Side-chain changes in a nanobody against a YheU family protein

A histidine on a β-strand, set among valine and leucine side chains with glutamates nearby, marked the site on the target, a YheU family protein from Gammaproteobacteria. Every structure and binding effect described here was predicted by computation, not measured.

Target sequence: MSGRFVEVPHRMLPGETLDALLEAFVTRQGYDTTDTGDGMRGWVGQLKRQLERGELVIAHDLETETTEVMTLTQWRAFGRDLADDEEG

Starting nanobody: QVQLQESGGGLVQPGGSLRLSCAASGFTFSTILDYWVRQAPEKGLEWVSVIYGDGGETYYADSVKGRFTVSRDNAKNTLYLQMNSLKPEDAAQYYCAKLLFLPGYGLPHVRGQGTQVTVSS

Here is the predicted structure of the unmutated complex.
């Protein structure tokens, strides 16, 4: 499973495409926009900063053919679950 | 609009080689990823190999590392998979796929019809 996810580097995406992807993610995940100053724009800005810091990853699942935004922790958990269970 | 057609499958003996091709036609968007997946009977899809659109960095599933090589010829809009030292467990329907982008649009995904690889002992 971990190997079936590959990173889509956010820097490959033009800003309009990245914005649209992140807006769709915010909407689909049901993030609480009250934690930002500008609702959707505030959330998108935070996500961009997290992407720049490596705290978020845009991942493509090669086997379900879907693209998702996930945290670094989620990304690593998929890797550990499939590679082996040595790092528990 | 973008269409993918795989070819080059067939019957091969264990230890043999095949080269799969994936020809892209139609209008082309910018490519994020080109990749190969495979499906054996009564099994799910299994990823095989990935090549990135922006620098040609490649990745391989552990089961094929050292035996398979993915490449792309941009002048021909063709993705390749060179498969060497084939094993019975490599027998599957092989599909090529692309993850694309278009400014102001989502990330379109296309997959071909597949080509069959059979490895007989």
């Amino acid at each position: 499973m971990s190997g079936r996810f590959v990173e889509v580097p956010h820097r490959m995406l033009p800003g309009e495409t990245l914005d649209a992807l992140l807006e769709a993610f915010v909407t689909r995940q049901g993030y609480d926009t009250t934690d930002t100053g500008d609702g959707m724009r505030g959330w998108v800005g935070q996500l961009k900063r997290q992407l720049e810091r490596g705290e978020l990853v845009i991942a493509h699942d090669l086997e379900t053919e879907t693209t998702e935004v996930m945290t670094l922790t989620q990304w690593r958990a998929f890797g550990r679950d499939l590679a082996d269970d040595e790092e528990g | 609009q973008v269409q993918l057609q795989e070819s080059g499958g067939g019957l091969v003996q264990p230890g043999g080689s095949l080269r799969l091709s994936c020809a892209a036609s139609g209008f082309t968007f910018s490519t994020i990823l080109d990749y190969w997946v495979r499906q054996a009977p009564e099994k799910g899809l299994e990823w095989v190999s990935v090549i990135y659109g922006d620098g040609g960095e490649t990745y391989y599933a552990d089961s094929v590392k050292g035996r398979f090589t993915v490449s792309r010829d941009n002048a021909k809009n063709t993705l390749y998979l060179q498969m060497n030292s084939l094993k019975p467990e490599d027998a599957a329907q092989y599909y090529c796929a692309k993850l694309l982008f278009l400014p102001g649009y989502g990330l379109p995904h296309v997959r071909g019809q597949g080509t069959q690889v059979t490895v007989s002992s």

Numbering is sequential along each chain, not by an antibody scheme. Initially, binder L33, Y35 and L99 surrounded that histidine, target H60. Each mutant carried changes in the binder and was compared with the reference, the best design up to that point.

The combination of I to L at position 32, F to N at 101 and P to G at 103 was predicted to be neutral and was not kept. In CDR1, L32 held target M12 and L13 but lost V8. In CDR3, N101 held target P14 but lost L13, while position 103 remained marginal. New hydrogen bonds from binder Y35 and H109 to target E65 may have offset the lost packing.

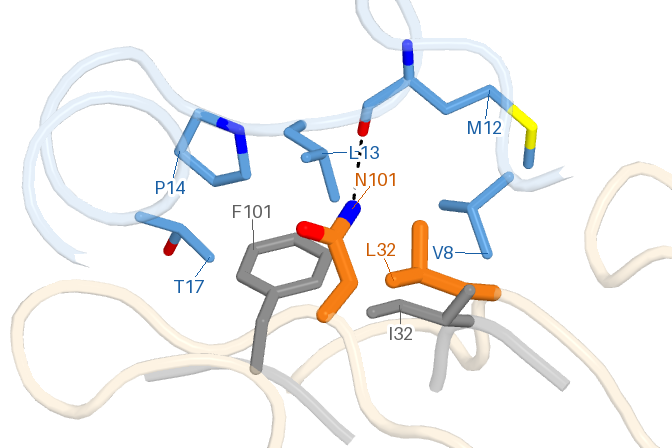
I to L at 32 and F to N at 101, with old side chains gray, new ones orange, and target V8, M12, L13 and P14 blue. Dashes in these pictures mark polar contacts in a single prediction; the text counts only contacts that most of the models share.

With I to M at position 32 and F to L at 101, predicted affinity increased, and this mutant became the reference. M32 reached the same target residues as isoleucine, whereas L101 only grazed target L13 and P14. Binder L45 gained target E65, and binder L107 exchanged target T67 for V8. These contacts did not clearly explain the gain.

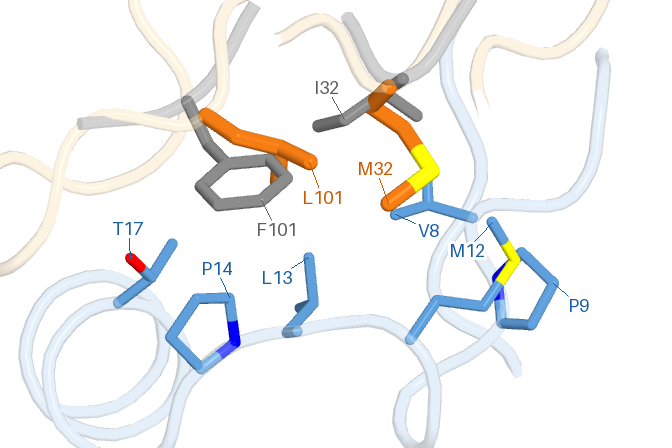
I to M at 32 and F to L at 101, beside target V8, M12, L13 and P14.

The mutant with S to I at position 30, M to I at 32 and H to N at 109 outperformed the reference in silico and replaced it. Position 30 made no lasting contact, and position 32 lost target L13. Where H109 in CDR3 had only rested against target E65, N109 touched and hydrogen-bonded to both H60 and E65. A short amide able to donate and accept hydrogen bonds plausibly suited this polar pair, although it was not tested alone.

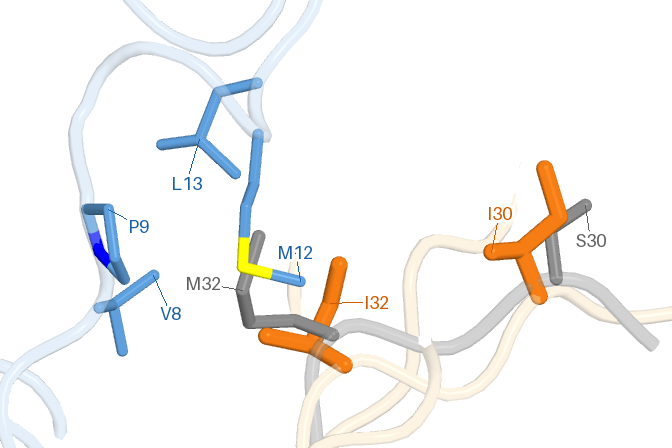
M to I at 32 and S to I at 30, with target V8, M12 and L13.

Changing I to V at position 32 and Y to D at 52 was predicted to be highly damaging. In CDR2, Y52 had lain against target V6 and P9 and hydrogen-bonded to the E7 backbone. D52 instead touched target M12 and formed a salt bridge with R11, while V32 left target V8 and M12 for L13. The binder shifted, and its L33 and Y35 lost their packing against target H60, a loss the new charge pair apparently could not repay.

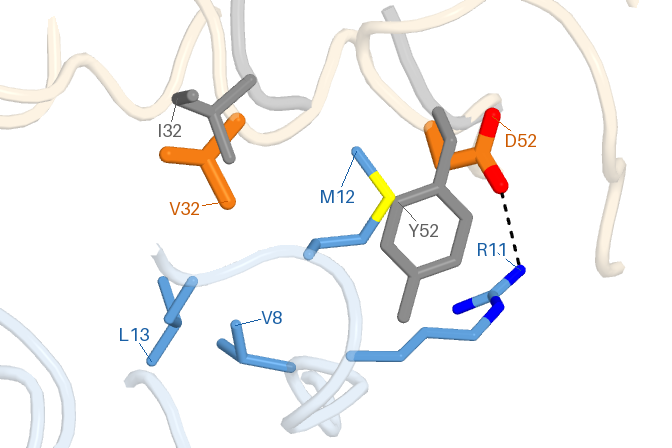
Y to D at 52 and I to V at 32 near target R11, M12 and L13, with the old binder superposed on the new pose.

Predicted affinity decreased with D to W at position 54 and L to N at 101. W54 covered target P9 and M12, where aspartate had scarcely reached M12, and N101 kept target P14 and T17 while adding a hydrogen bond to T17. Binder I32, however, lost target M12, so the tryptophan may have competed with an existing contact.

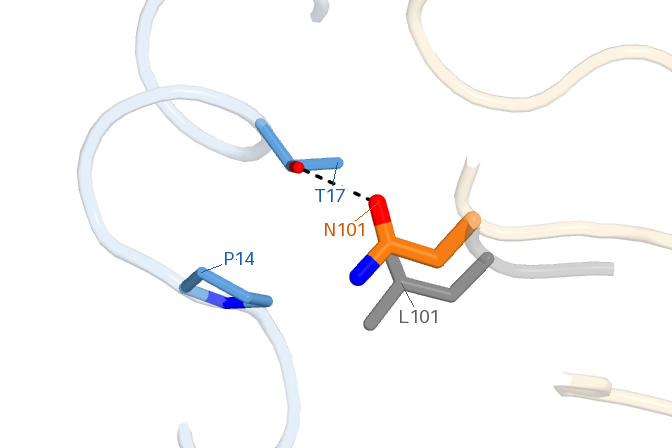
L to N at 101, beside target P14 and T17.

The modelled interface deteriorated sharply with L to Q at position 107 and N to Q at 109. L107 had leaned on target L13 and T17, but the polar Q107 found no stable partner. Q109 still touched target E65 but lost both hydrogen bonds and its contact with H60, suggesting that an extra methylene misplaced the amide.

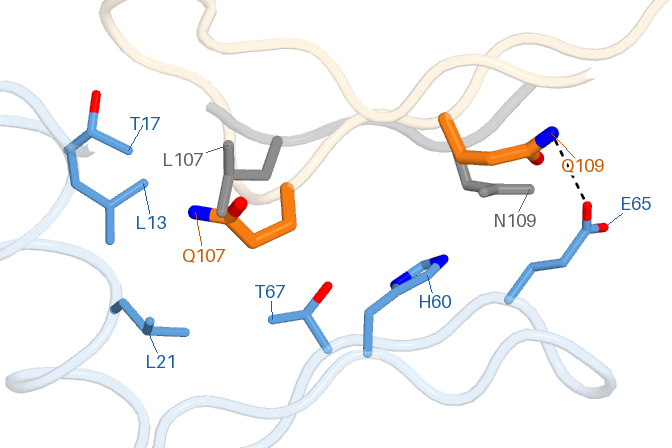
L to Q at 107 and N to Q at 109, with target L13, T17, H60 and E65.

Together, I to Y at position 32 and L to Q at 33 were predicted to be strongly deleterious. I32 had contacted target V8 and M12, and L33 target V6 and H60, but the mutant could not be placed reliably. Added bulk and polarity may have been poorly suited to this largely nonpolar patch.

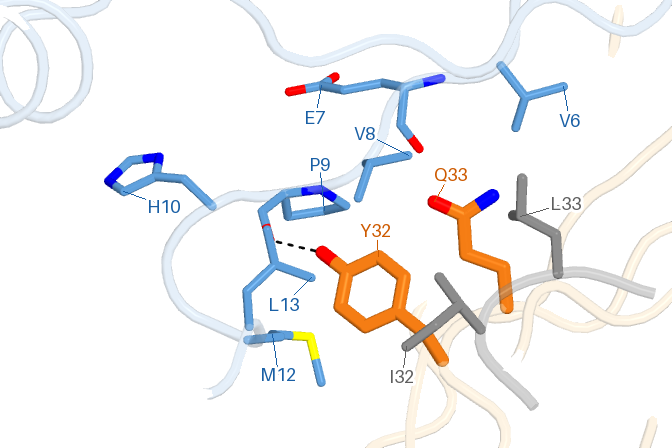
I to Y at 32 and L to Q at 33, near target V6, V8 and M12.

A mutant combining Y to V at position 35, L to T at 99 and L to M at 107 underperformed greatly in silico. No trustworthy binding mode emerged. Y35 had hydrogen-bonded to target H60 and touched L62, L99 had also met H60, and L107 had met L13 and T17. Shortening side chains around the histidine was a possible cause, though the methionine's share was unknown.

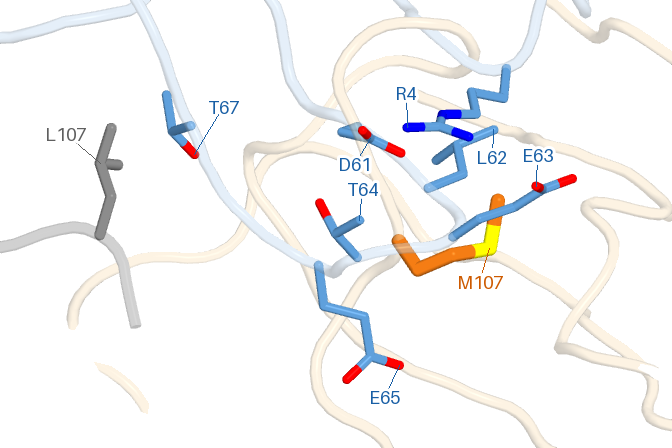
L to M at 107, with the mutant superposed on the earlier pose and target L62, E63, E65 and T67 drawn.

With L to Y at position 99 and L to M at 101, predicted affinity decreased steeply. Y99 kept target H60, reached V8 and hydrogen-bonded to T67, while M101 kept target P14 and traded T17 for L13. Yet packing was lost between binder N109 and target H60, and between binder R111 and target E65. The larger ring may have made its contacts at its neighbours' expense.

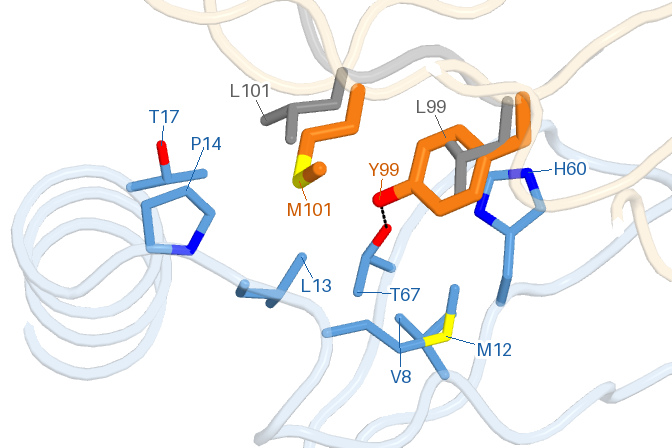
L to Y at 99 and L to M at 101, with target V8, L13, P14, H60 and T67.

The pairing of L to A at position 33 with P to G at 103 was predicted to be severely damaging. Alanine no longer reached target V6 or H60, and position 103 had no steady partner before or after. The binder moved, its I32, Y35 and W47 losing packing against target V8, H60 and R4, respectively. Since G103 had appeared in a neutral mutant, the missing leucine was the likelier cause.

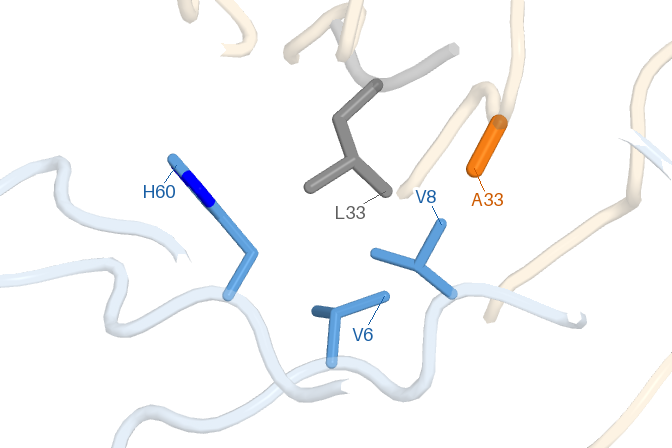
L to A at 33, beside target V6, V8 and H60.

Changing I to P at position 32, L to P at 33 and Y to F at 52 made the modelled interface deteriorate greatly. The binder's placement became uncertain. Consecutive prolines probably distorted the segment that had covered target V6, V8, M12 and H60, and phenylalanine lacked the hydroxyl to bond with the target E7 backbone.

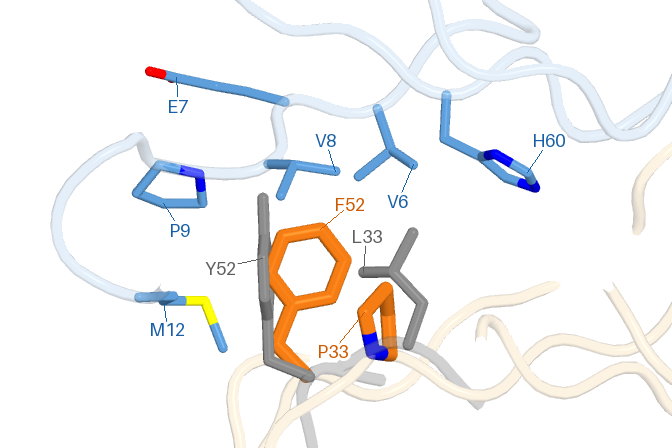
Y to F at 52 and L to P at 33, superposed on the earlier pose near target V6, E7, P9 and H60.

A mutant carrying Y to F at position 35 and L to F at 99 underperformed by a wide margin in silico. Both original residues had contacted target H60, and no dependable complex was obtained without them. Loss of the Y35 hydrogen bond, crowding by a ring at 99, or both could have been responsible.

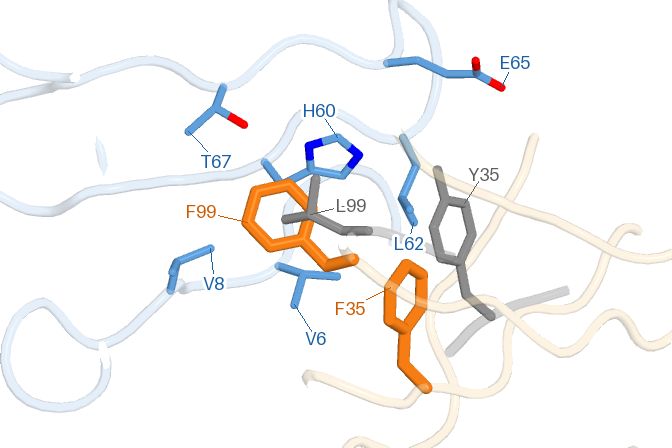
Y to F at 35 and L to F at 99, with target H60, L62 and E65.

The changes F to Y at position 29, L to V at 100 and L to I at 102 were predicted to be beneficial, and all were carried into a new reference. None of these positions steadily touched the target, before or after, although binder L107 moved from target T17 to T67. The contacts left the gain unexplained, and an indirect effect on loop shape was only a possibility.

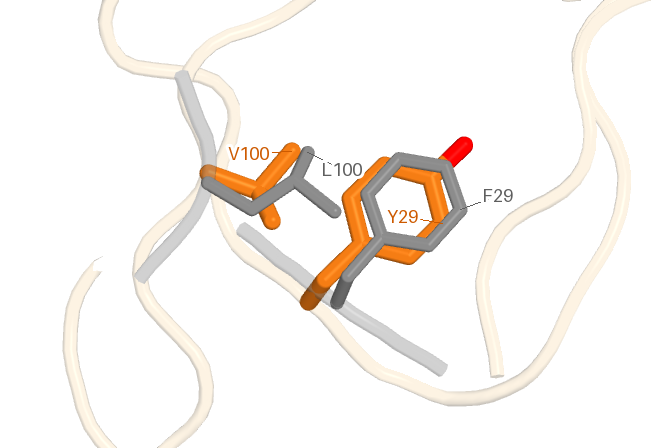
F to Y at 29 and L to V at 100, with no target residue near enough to draw.

Predicted affinity decreased on changing L to I at position 107 and N to R at 109. I107 kept target T67 but exchanged L13 for L21. R109 formed a salt bridge with target E65 but gave up H60, and the backbone of binder G104 lost its hydrogen bond to target E16. As with glutamine, a longer residue at 109 seemed less able to engage the histidine.

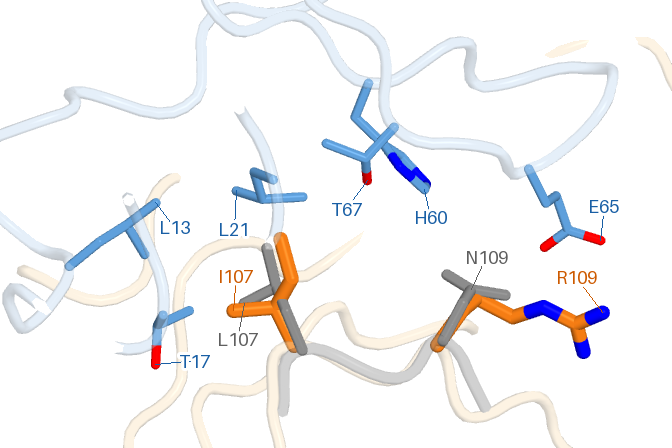
L to I at 107 and N to R at 109, with target L13, L21, H60, E65 and T67.

Combining Y to F at position 29, L to F at 101 and P to A at 108 was predicted to be deleterious. F101 touched target P14 as leucine had, and positions 29 and 108 still lacked stable contacts. Binder D54 gained target M12, but binder G104 lost its bond to target E16 and binder L107 lost target L13. Removing the proline may have loosened CDR3.

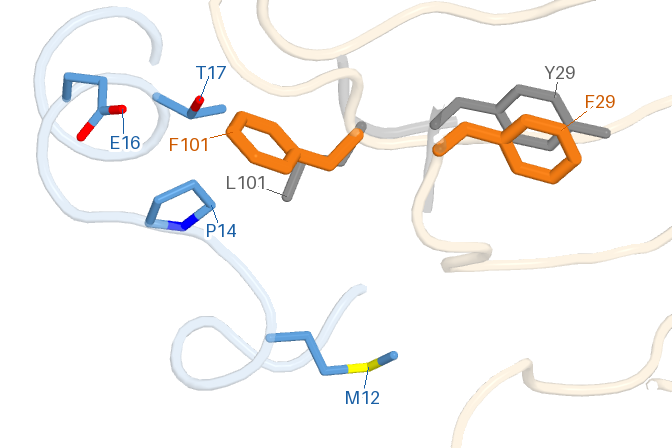
L to F at 101 and Y to F at 29, with target M12, P14, E16 and T17.

With L to F at position 33, Y to R at 35 and Y to S at 59, the modelled interface deteriorated severely. No reliable pose remained to show why. The changes brought bulk and positive charge to positions that had flanked target H60, and removed a ring that had covered target M1 and V6.

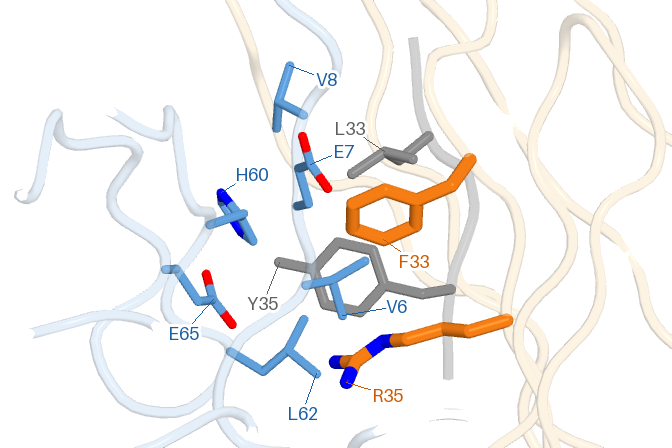
L to F at 33 and Y to R at 35, near target V6, H60 and L62.

The best design overall was the reference carrying Y29, I30, V100, L101, I102 and N109, which far outperformed the starting nanobody in silico and had a confidently predicted interface.

Final nanobody: QVQLQESGGGLVQPGGSLRLSCAASGFTYITILDYWVRQAPEKGLEWVSVIYGDGGETYYADSVKGRFTVSRDNAKNTLYLQMNSLKPEDAAQYYCAKLVLIPGYGLPNVRGQGTQVTVSS

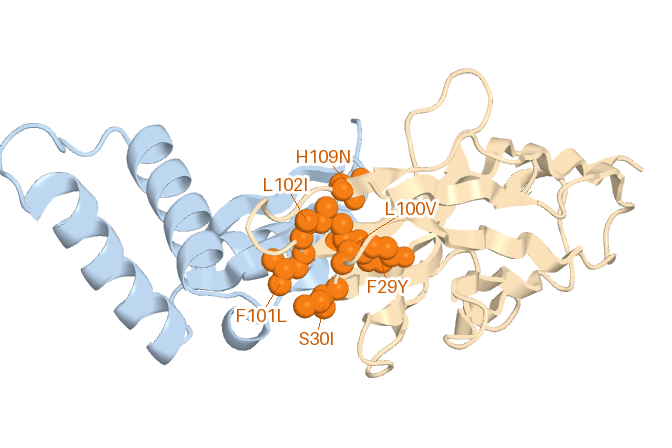
The final complex, with the target pale blue, the binder pale orange and side chains that differ from the start as orange spheres.

The predictions favored a binder that enclosed target H60 with leucines at 33 and 99, a hydrogen-bonding tyrosine at 35 and a short amide at 109. Around this core they favored isoleucine or methionine at 32 against target V8 and M12, tyrosine at 52 along the target E7 backbone, and leucines at 101 and 107 against target P14 and L13. Binder Y59 covered target M1 and V6, while the unvaried framework residues W47 and R111 lay against target L62 and E63 and paired with target E65, respectively. Because changes always came in groups, these preferences were inferences. The predictions disfavored mutants with a small, polar or aromatic residue at 33, prolines at 32 and 33, rings at 99 or any tested replacement of Y35 or Y52, as well as those that gained a salt bridge while surrendering contact with target H60.